A binder for this site on a bacterial HTH arsR-type domain-containing protein had to cover nonpolar side chains on several helices while accommodating the charged and polar groups beside them. Burying the former is generally favorable, whereas the latter give up water at a cost unless they find new partners. All structures and outcomes here were computed, and none was measured.

Target sequence: MQDLIKTMKALSDETRLRILNVLLERECCVCEVMQALDISQSRASRNLGILQDAGFLTAKRDGVWTVYSVDWQAANRYAISLAKLLKGSPISNVVSAQDKKRLKQAKRIGPAAVGK

Starting minibinder, 93 residues: SIRRLLRARLRRLSPEEARYILILLRLRRILGRINRRAEEVEREGGDTRRGRRRLRELEEEGEALSPYFVYVYARLLGIPPVREITEAELAAI

In silico complex, binder last:
């Protein structure tokens, strides 16, 4: 029950819903989330962390980048069920259509350039 | 248009699923308005006594939506909701 509430509260935020919908399209580094949503690095990083802590995301290293993706193997079954719900529902296309358009133009920017 | 895409996709869902997806979209719009008002207050003087009080009120308004999000997600997943929310309460948002 507590895991359920934490998981659902993570998706009770407009920015986090948009981030999750972008990541349902493909994996992204922080800078690509910044570009897709047109938000600051601090907002992108904080909300990615909240989604990860709630069980929606996993991260891996790809060279110098930290790359986030939806965690389809998470122990948190509620997070998987909610991600599947959003992936298969029409809300995915309505909520984030503009974000997905910007994602097509998004590019990885080196961490030294973003972090400085 | 976005509305046209939504209506086309909703036709493939049960009436109950479509209803809760529409409620979820309404909740998102309300929360978005609250967040924008909070940003305005911060720009206009969030560190003042009046600004801090207004930010707390907006935070309370946003937190009041959390049970509705949880309820709608539980209904869409087909699991028992933690708290029942009446049709009148849902209609009031």
């Amino acid at each position: 029950m507590q895991d359920l509430i934490k998981t659902m509260k993570a998706l009770s935020d407009e920015t986090r819903l948009r981030i999750l919908n972008v990541l349902l399209e493909r994996e992204c580094c922080v800078c690509e989330v910044m570009q897709a949503l047109d938000i600051s690095q601090s907002r992108a990083s904080r909300n990615l962390g909240i989604l990860q802590d709630a069980g929606f995301l996993t991260a891996k290293r790809d060279g110098v980048w930290t790359v986030y993706s939806v965690d389809w193997q998470a122990a948190n079954r509620y997070a998987i069920s909610l991600a599947k719900l959003l992936k298969g529902s029409p809300i995915s296309n309505v909520v984030s259509a503009q974000d997905k358009k910007r994602l097509k133009q998004a590019k990885r920017i080196g961490p030294a350039a973003v972090g400085k | 248009s976005i509305r046209r895409l939504l209506r086309a996709r909703l036709r493939r869902l049960s009436p109950e699923e479509a209803r809760y997806i529409l409620i979820l979209l309404r909740l998102r719009r309300i929360l978005g308005r609250i967040n924008r008002r909070a940003e305005e207050v911060e720009r206009e003087g969030g560190d003042t006594r009046r600004g801090r009080r207004r930010l707390r009120e907006l935070e309370e308004e946003g937190e009041a939506l959390s049970p509705y999000f949880v309820y709608v997600y539980a209904r869409l997943l087909g699991i028992p909701p933690v708290r029942e929310i009446t049709e009148a309460e849902l209609a009031a948002i």

Each mutant carried one binder edit and was compared with the running best from which it was made.

## Mutant 1: L77->F

Binder L77, in helix 3, lay against target S81, L82 and L85. With phenylalanine there, binding was predicted to be poorer. No reliable pose emerged, although the ring may have been a poor fit for a space that suited leucine.

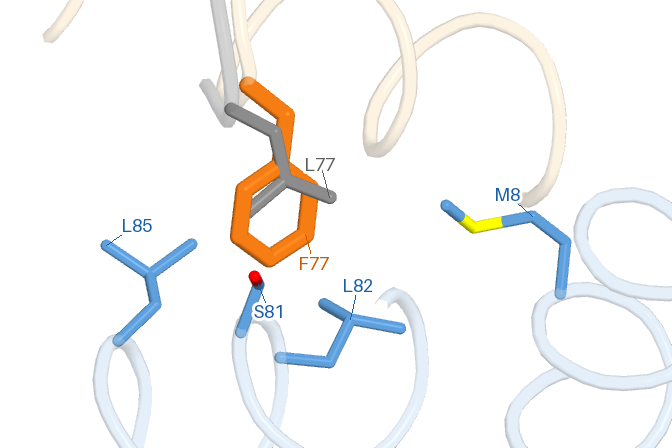
L77->F beside target M8, S81, L82 and L85, with the old side chain gray, the new one orange and target residues blue. These views use one predicted model apiece and draw its polar contacts as dashes; only those that persist from model to model count as bonds in the text.

## Mutant 2: Y73->F

Binder Y73, in helix 3, contacted target M8, L11 and L82 and hydrogen-bonded to the L11 backbone. The phenylalanine variant was dropped for weaker predicted binding. Its placement was uncertain, but phenylalanine lacks the hydroxyl needed for that bond, a plausible cause.

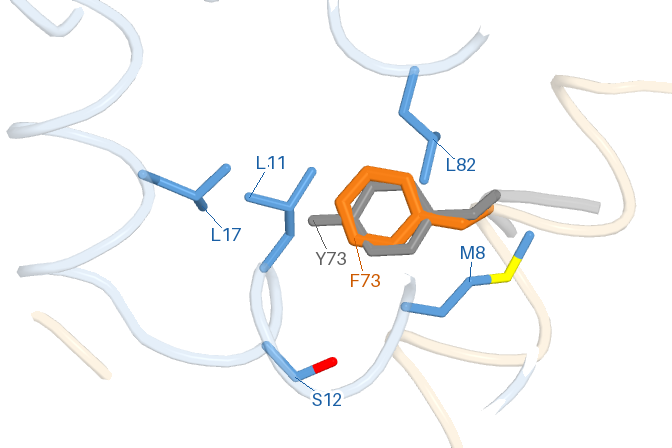
Y73->F near target M8, L11 and L82.

## Mutant 3: A38->I

Binder A38, in helix 2, had no persistent target contact. Introducing isoleucine greatly improved the predicted affinity, and the edit was carried forward. I38 made no lasting contact either. Elsewhere, binder N35 gained a hydrogen bond to target E14, and binder R28 lost its packing against E14. The benefit was presumably indirect, perhaps through firmer packing within the binder.

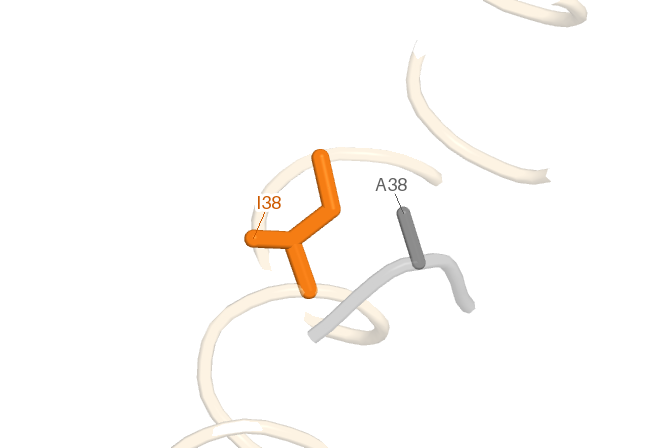
A38->I, with no target residue near enough to show.

## Mutant 4: F69->Y

Binder F69, in helix 3, rested on target S12. With tyrosine, predicted binding moved downward. Y69 still met S12, so the contacts did not explain the decline; the added hydroxyl may have lacked a partner.

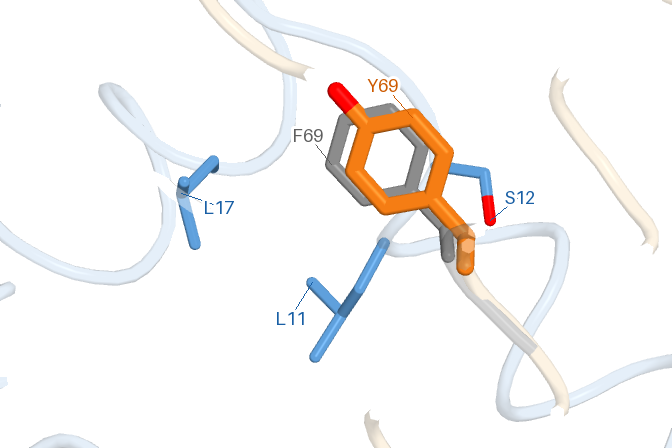
F69->Y beside target L11, S12 and L17.

## Mutant 5: L24->S

Binder L24, in helix 2, touched target I91. The calculation placed the serine mutant far below the running best. No dependable complex was obtained. A small polar residue probably removed nonpolar packing that supported the interface or the binder's own fold.

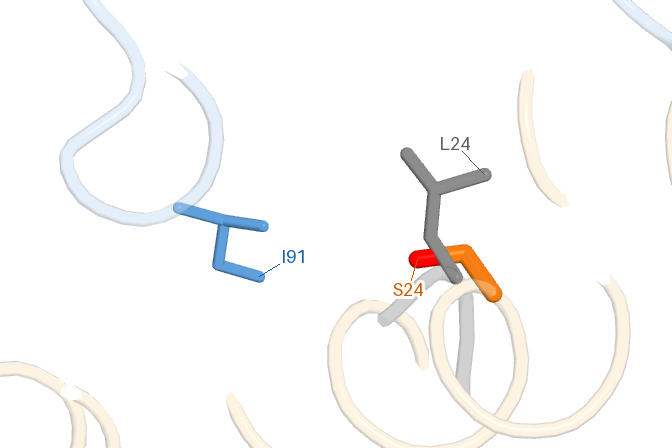
L24->S next to target I91.

## Mutant 6: L76->F

Binder L76, in helix 3, packed against target L85. With phenylalanine, the binder was predicted to underperform the running best by a wide margin. The pose was unresolved, but a rigid ring may have been too bulky for this contact.

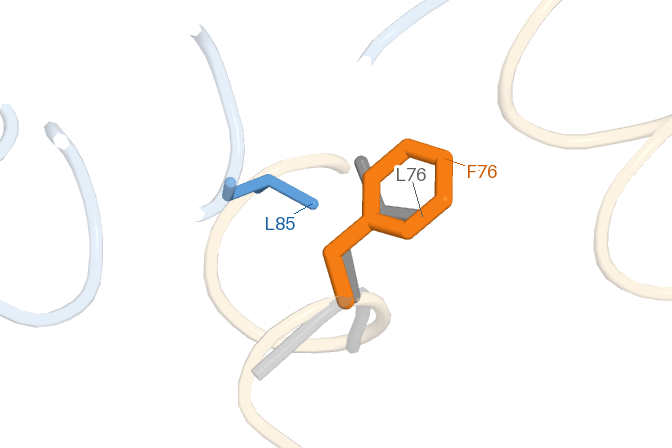
L76->F next to target L85.

## Mutant 7: Y73->M

Methionine replaced binder Y73, which touched target M8, L11 and L82 and bonded to the L11 backbone. With this edit, binding was expected to be much poorer. M73 reached all three residues but lost the hydrogen bond, suggesting that nonpolar contact alone could not replace tyrosine. Binder L25 and L31 also lost contacts, although binder N35 gained a hydrogen bond to target R43.

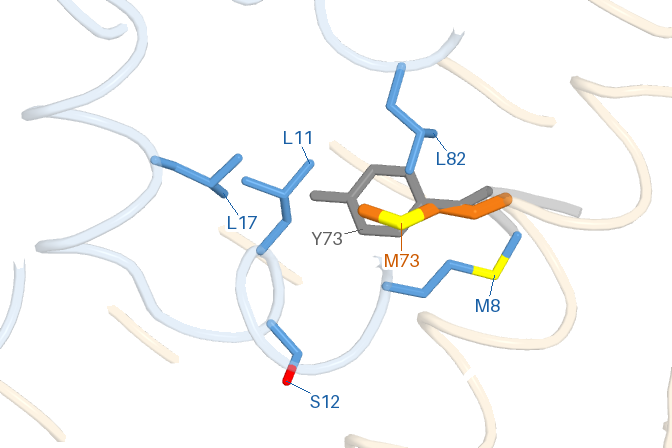
Y73->M among target M8, L11 and L82.

## Mutant 8: R9->Y

Binder R9, in helix 1, lay against target P90. The tyrosine variant was predicted to bind better and became the running best. Y9 covered target S89, P90 and I91, while binder L24 and L25 lost contact with I91. Broader coverage, removal of the positive charge, or both may have helped.

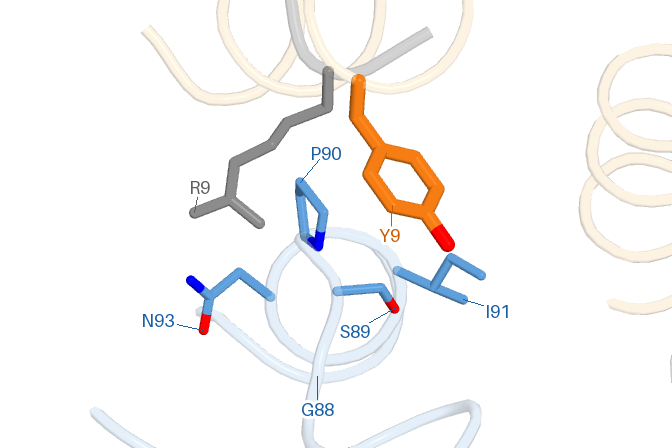
R9->Y beside target S89, P90 and I91.

## Mutant 9: Y73->I

Isoleucine replaced binder Y73, still set against target M8, L11 and L82 and bonded to the L11 backbone. Its introduction severely compromised the modelled affinity. No trustworthy pose resulted. Isoleucine has neither ring nor hydroxyl and probably could not fill either role.

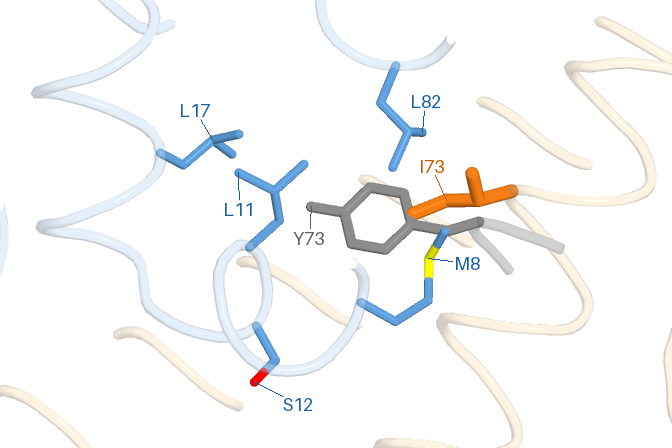
Y73->I near target M8, L11 and L82.

## Mutant 10: L76->M

Methionine replaced binder L76 opposite target L85. The direction of predicted binding was downward. M76 kept that contact, while binder L25 exchanged target V94 for I91 and binder N35 lost its bond to target E14. As with phenylalanine, hydrophobicity without leucine's shape appeared insufficient.

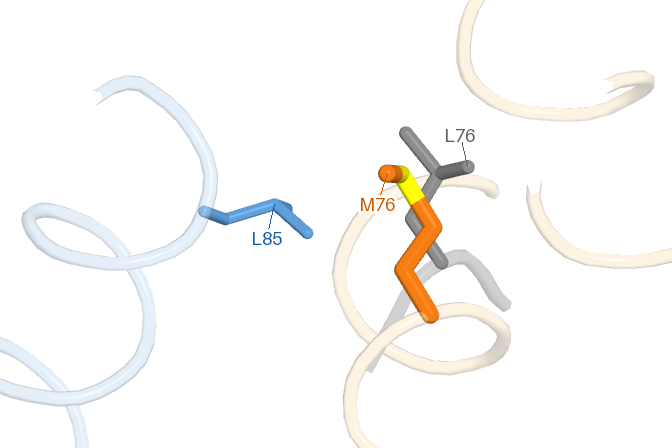
L76->M opposite target L85.

## Mutant 11: S66->Y

Binder S66, in helix 3, only grazed target K9 and S12. Prediction placed the tyrosine mutant far below the running best. The binder could not be positioned reliably, possibly because a large ring crowded the facing target helix.

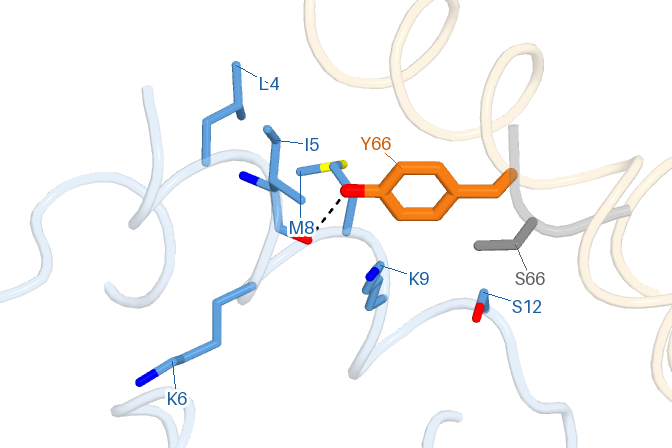
S66->Y near target I5, M8, K9 and S12.

## Mutant 12: L77->V

Binder L77 now contacted target S81 and L82. With valine, the binder greatly underperformed the running best in the prediction. V77 retained both partners, leaving no obvious explanation in the contacts. Valine's shorter reach and lower helix propensity may have mattered, and both substitutions here suggested a close fit to leucine.

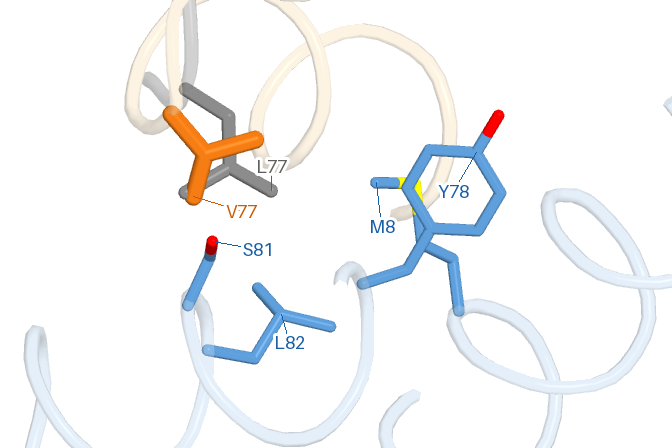
L77->V beside target Y78, S81 and L82.

## Mutant 13: I2->P

Binder I2, at the start of helix 1, touched target N93 and V94. With proline, binding was predicted to be comparable, and the edit was not retained. P2 merely brushed V94, which binder L25 no longer contacted. These contacts probably contributed little, and a helix's first turn often tolerates proline.

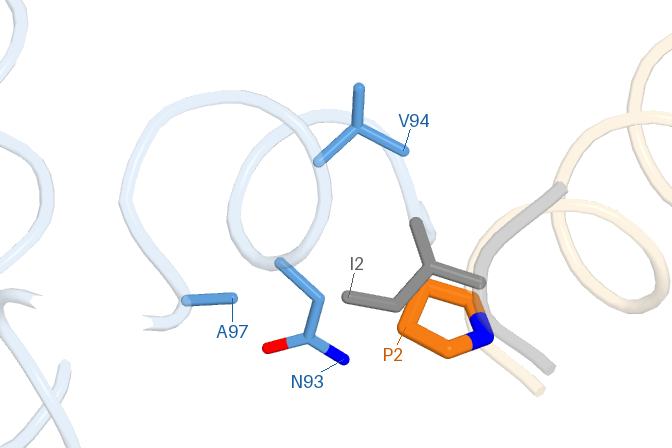
I2->P near target N93, V94 and A97.

## Mutant 14: Y9->T

Binder Y9 spanned target S89, P90 and I91. The threonine variant was dropped, with far weaker predicted binding. T9 reached only P90, although binder L25 regained I91. A short, beta-branched side chain probably covered too little and suited the helix poorly.

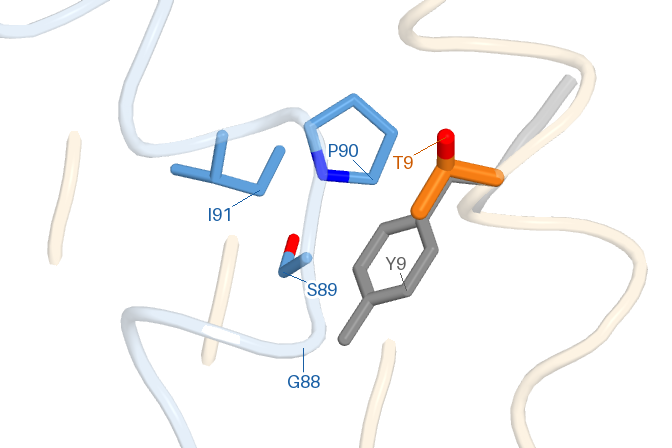
Y9->T beside target S89, P90 and I91.

## Mutant 15: L31->S

Binder L31, in helix 2, lay against target D13 and E14. Introducing serine gave a much higher predicted affinity, and this mutant became the running best. S31 touched E14 and hydrogen-bonded to its backbone, so a small polar group probably suited this acidic patch better than leucine.

Elsewhere, binder L5 gained target P90, and binder L24 and L25 replaced Y9 on target I91. Binder L25 lost target V94, and binder N35 lost its bond to E14.

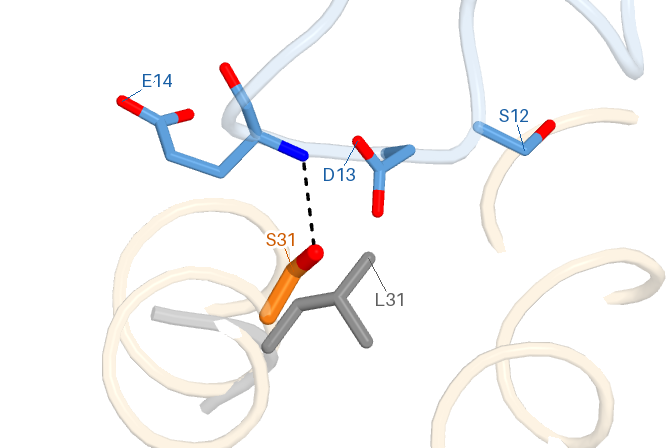
L31->S beside target S12, D13 and E14.

## Mutant 16: L5->R

Binder L5, in helix 1, rested on target P90. The calculation placed the arginine mutant level with the running best, which stayed unchanged. R5 only skimmed P90, and binder N35 lost its hydrogen bond to target R43, suggesting that neither interaction was decisive.

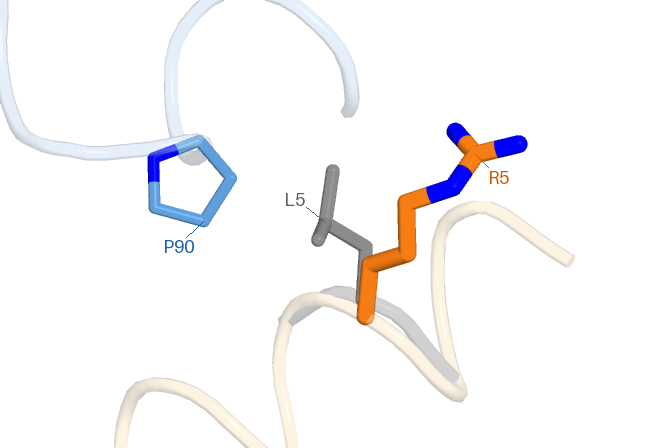
L5->R next to target P90.

## Mutant 17: I79->Y

Binder I79, in the loop after helix 3, contacted target L4, M8 and Y78. With tyrosine, the binder was predicted to perform like the running best, and isoleucine was retained. Y79 kept L4 and Y78 but lost M8. The loop may have had room for either side chain.

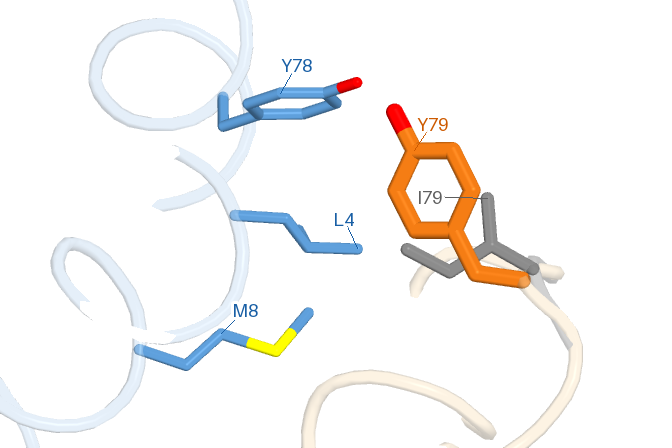
I79->Y among target L4, M8 and Y78.

## Mutant 18: N35->Q

Binder N35, in helix 2, hydrogen-bonded to target D13, T15 and R43. With glutamine, binding was expected to be far poorer. Q35 found no stable partner and the pose shifted, costing binder I2, L5 and L6 their contacts with target N93, P90 and V94, respectively. The extra methylene probably put the amide out of register with its partners.

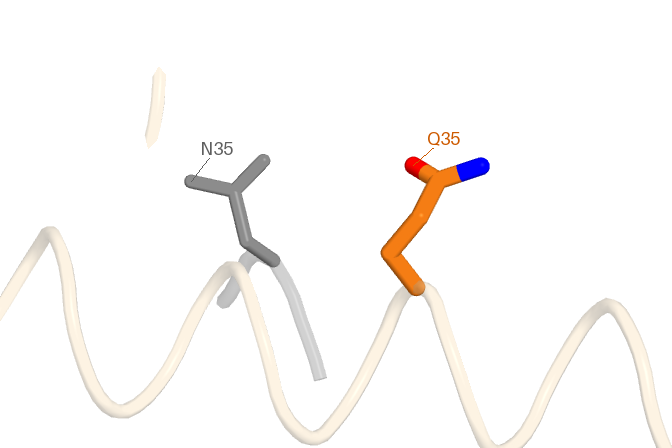
N35->Q, with the old binder overlaid on the new pose and no target residue near enough to show.

## Mutant 19: Y9->E

Binder Y9 now touched target S89 and P90. The glutamate variant brought neither gain nor loss in predicted binding and was not carried forward. E9 kept P90 and hydrogen-bonded to target N93, perhaps offsetting the missing ring. Binder L13 and I21 also met P90, binder L5 moved from P90 to target V94, and binder I2 lost its contacts.

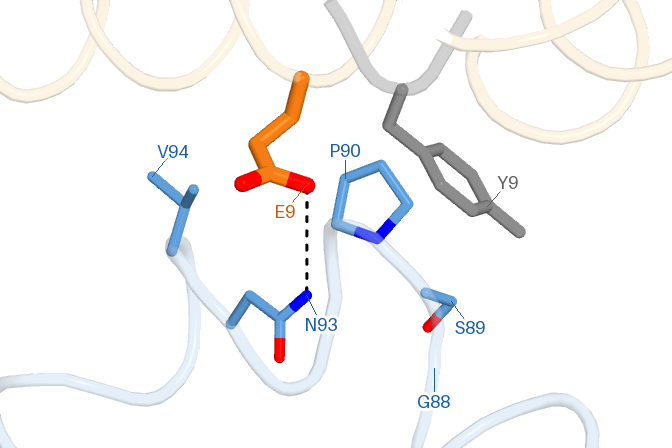
Y9->E near target S89, P90 and N93.

## The overall best design

The best design combined A38->I, R9->Y and L31->S. It was predicted to bind far better than the start, and its interface was modelled with confidence.

Final sequence: SIRRLLRAYLRRLSPEEARYILILLRLRRISGRINRRIEEVEREGGDTRRGRRRLRELEEEGEALSPYFVYVYARLLGIPPVREITEAELAAI

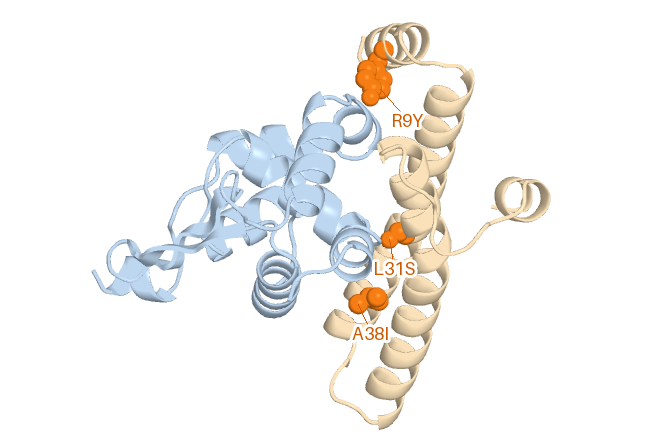
The final complex, with the target pale blue, the binder pale orange and side chains that differ from the start as orange spheres.

## What the predictions favored

Against target M8, L11, S12, S81, L82 and L85, the predictions favored closely fitted side chains on binder helix 3: phenylalanine at 69, leucines at 76 and 77, and tyrosine at 73 with its bond to the target backbone. Around target P90 and I91, they favored leucine at binder position 24 and tyrosine at 9, where glutamate did about as well.

At the polar patch of target D13, E14, T15 and R43, they favored compact hydrogen-bonding residues, serine at binder position 31 and asparagine at 35. Binder R28 and E39 formed modelled salt bridges to E14 and R43, respectively, but were not varied. Isoleucine was preferred to alanine at binder position 38 despite making no steady contact.

Binder positions 2, 5 and 79 each tolerated the one substitution tried. The predictions argued against a bulky ring at 66, threonine or arginine at 9, serine at 24, and even conservative replacements at 35, 69, 73, 76 and 77.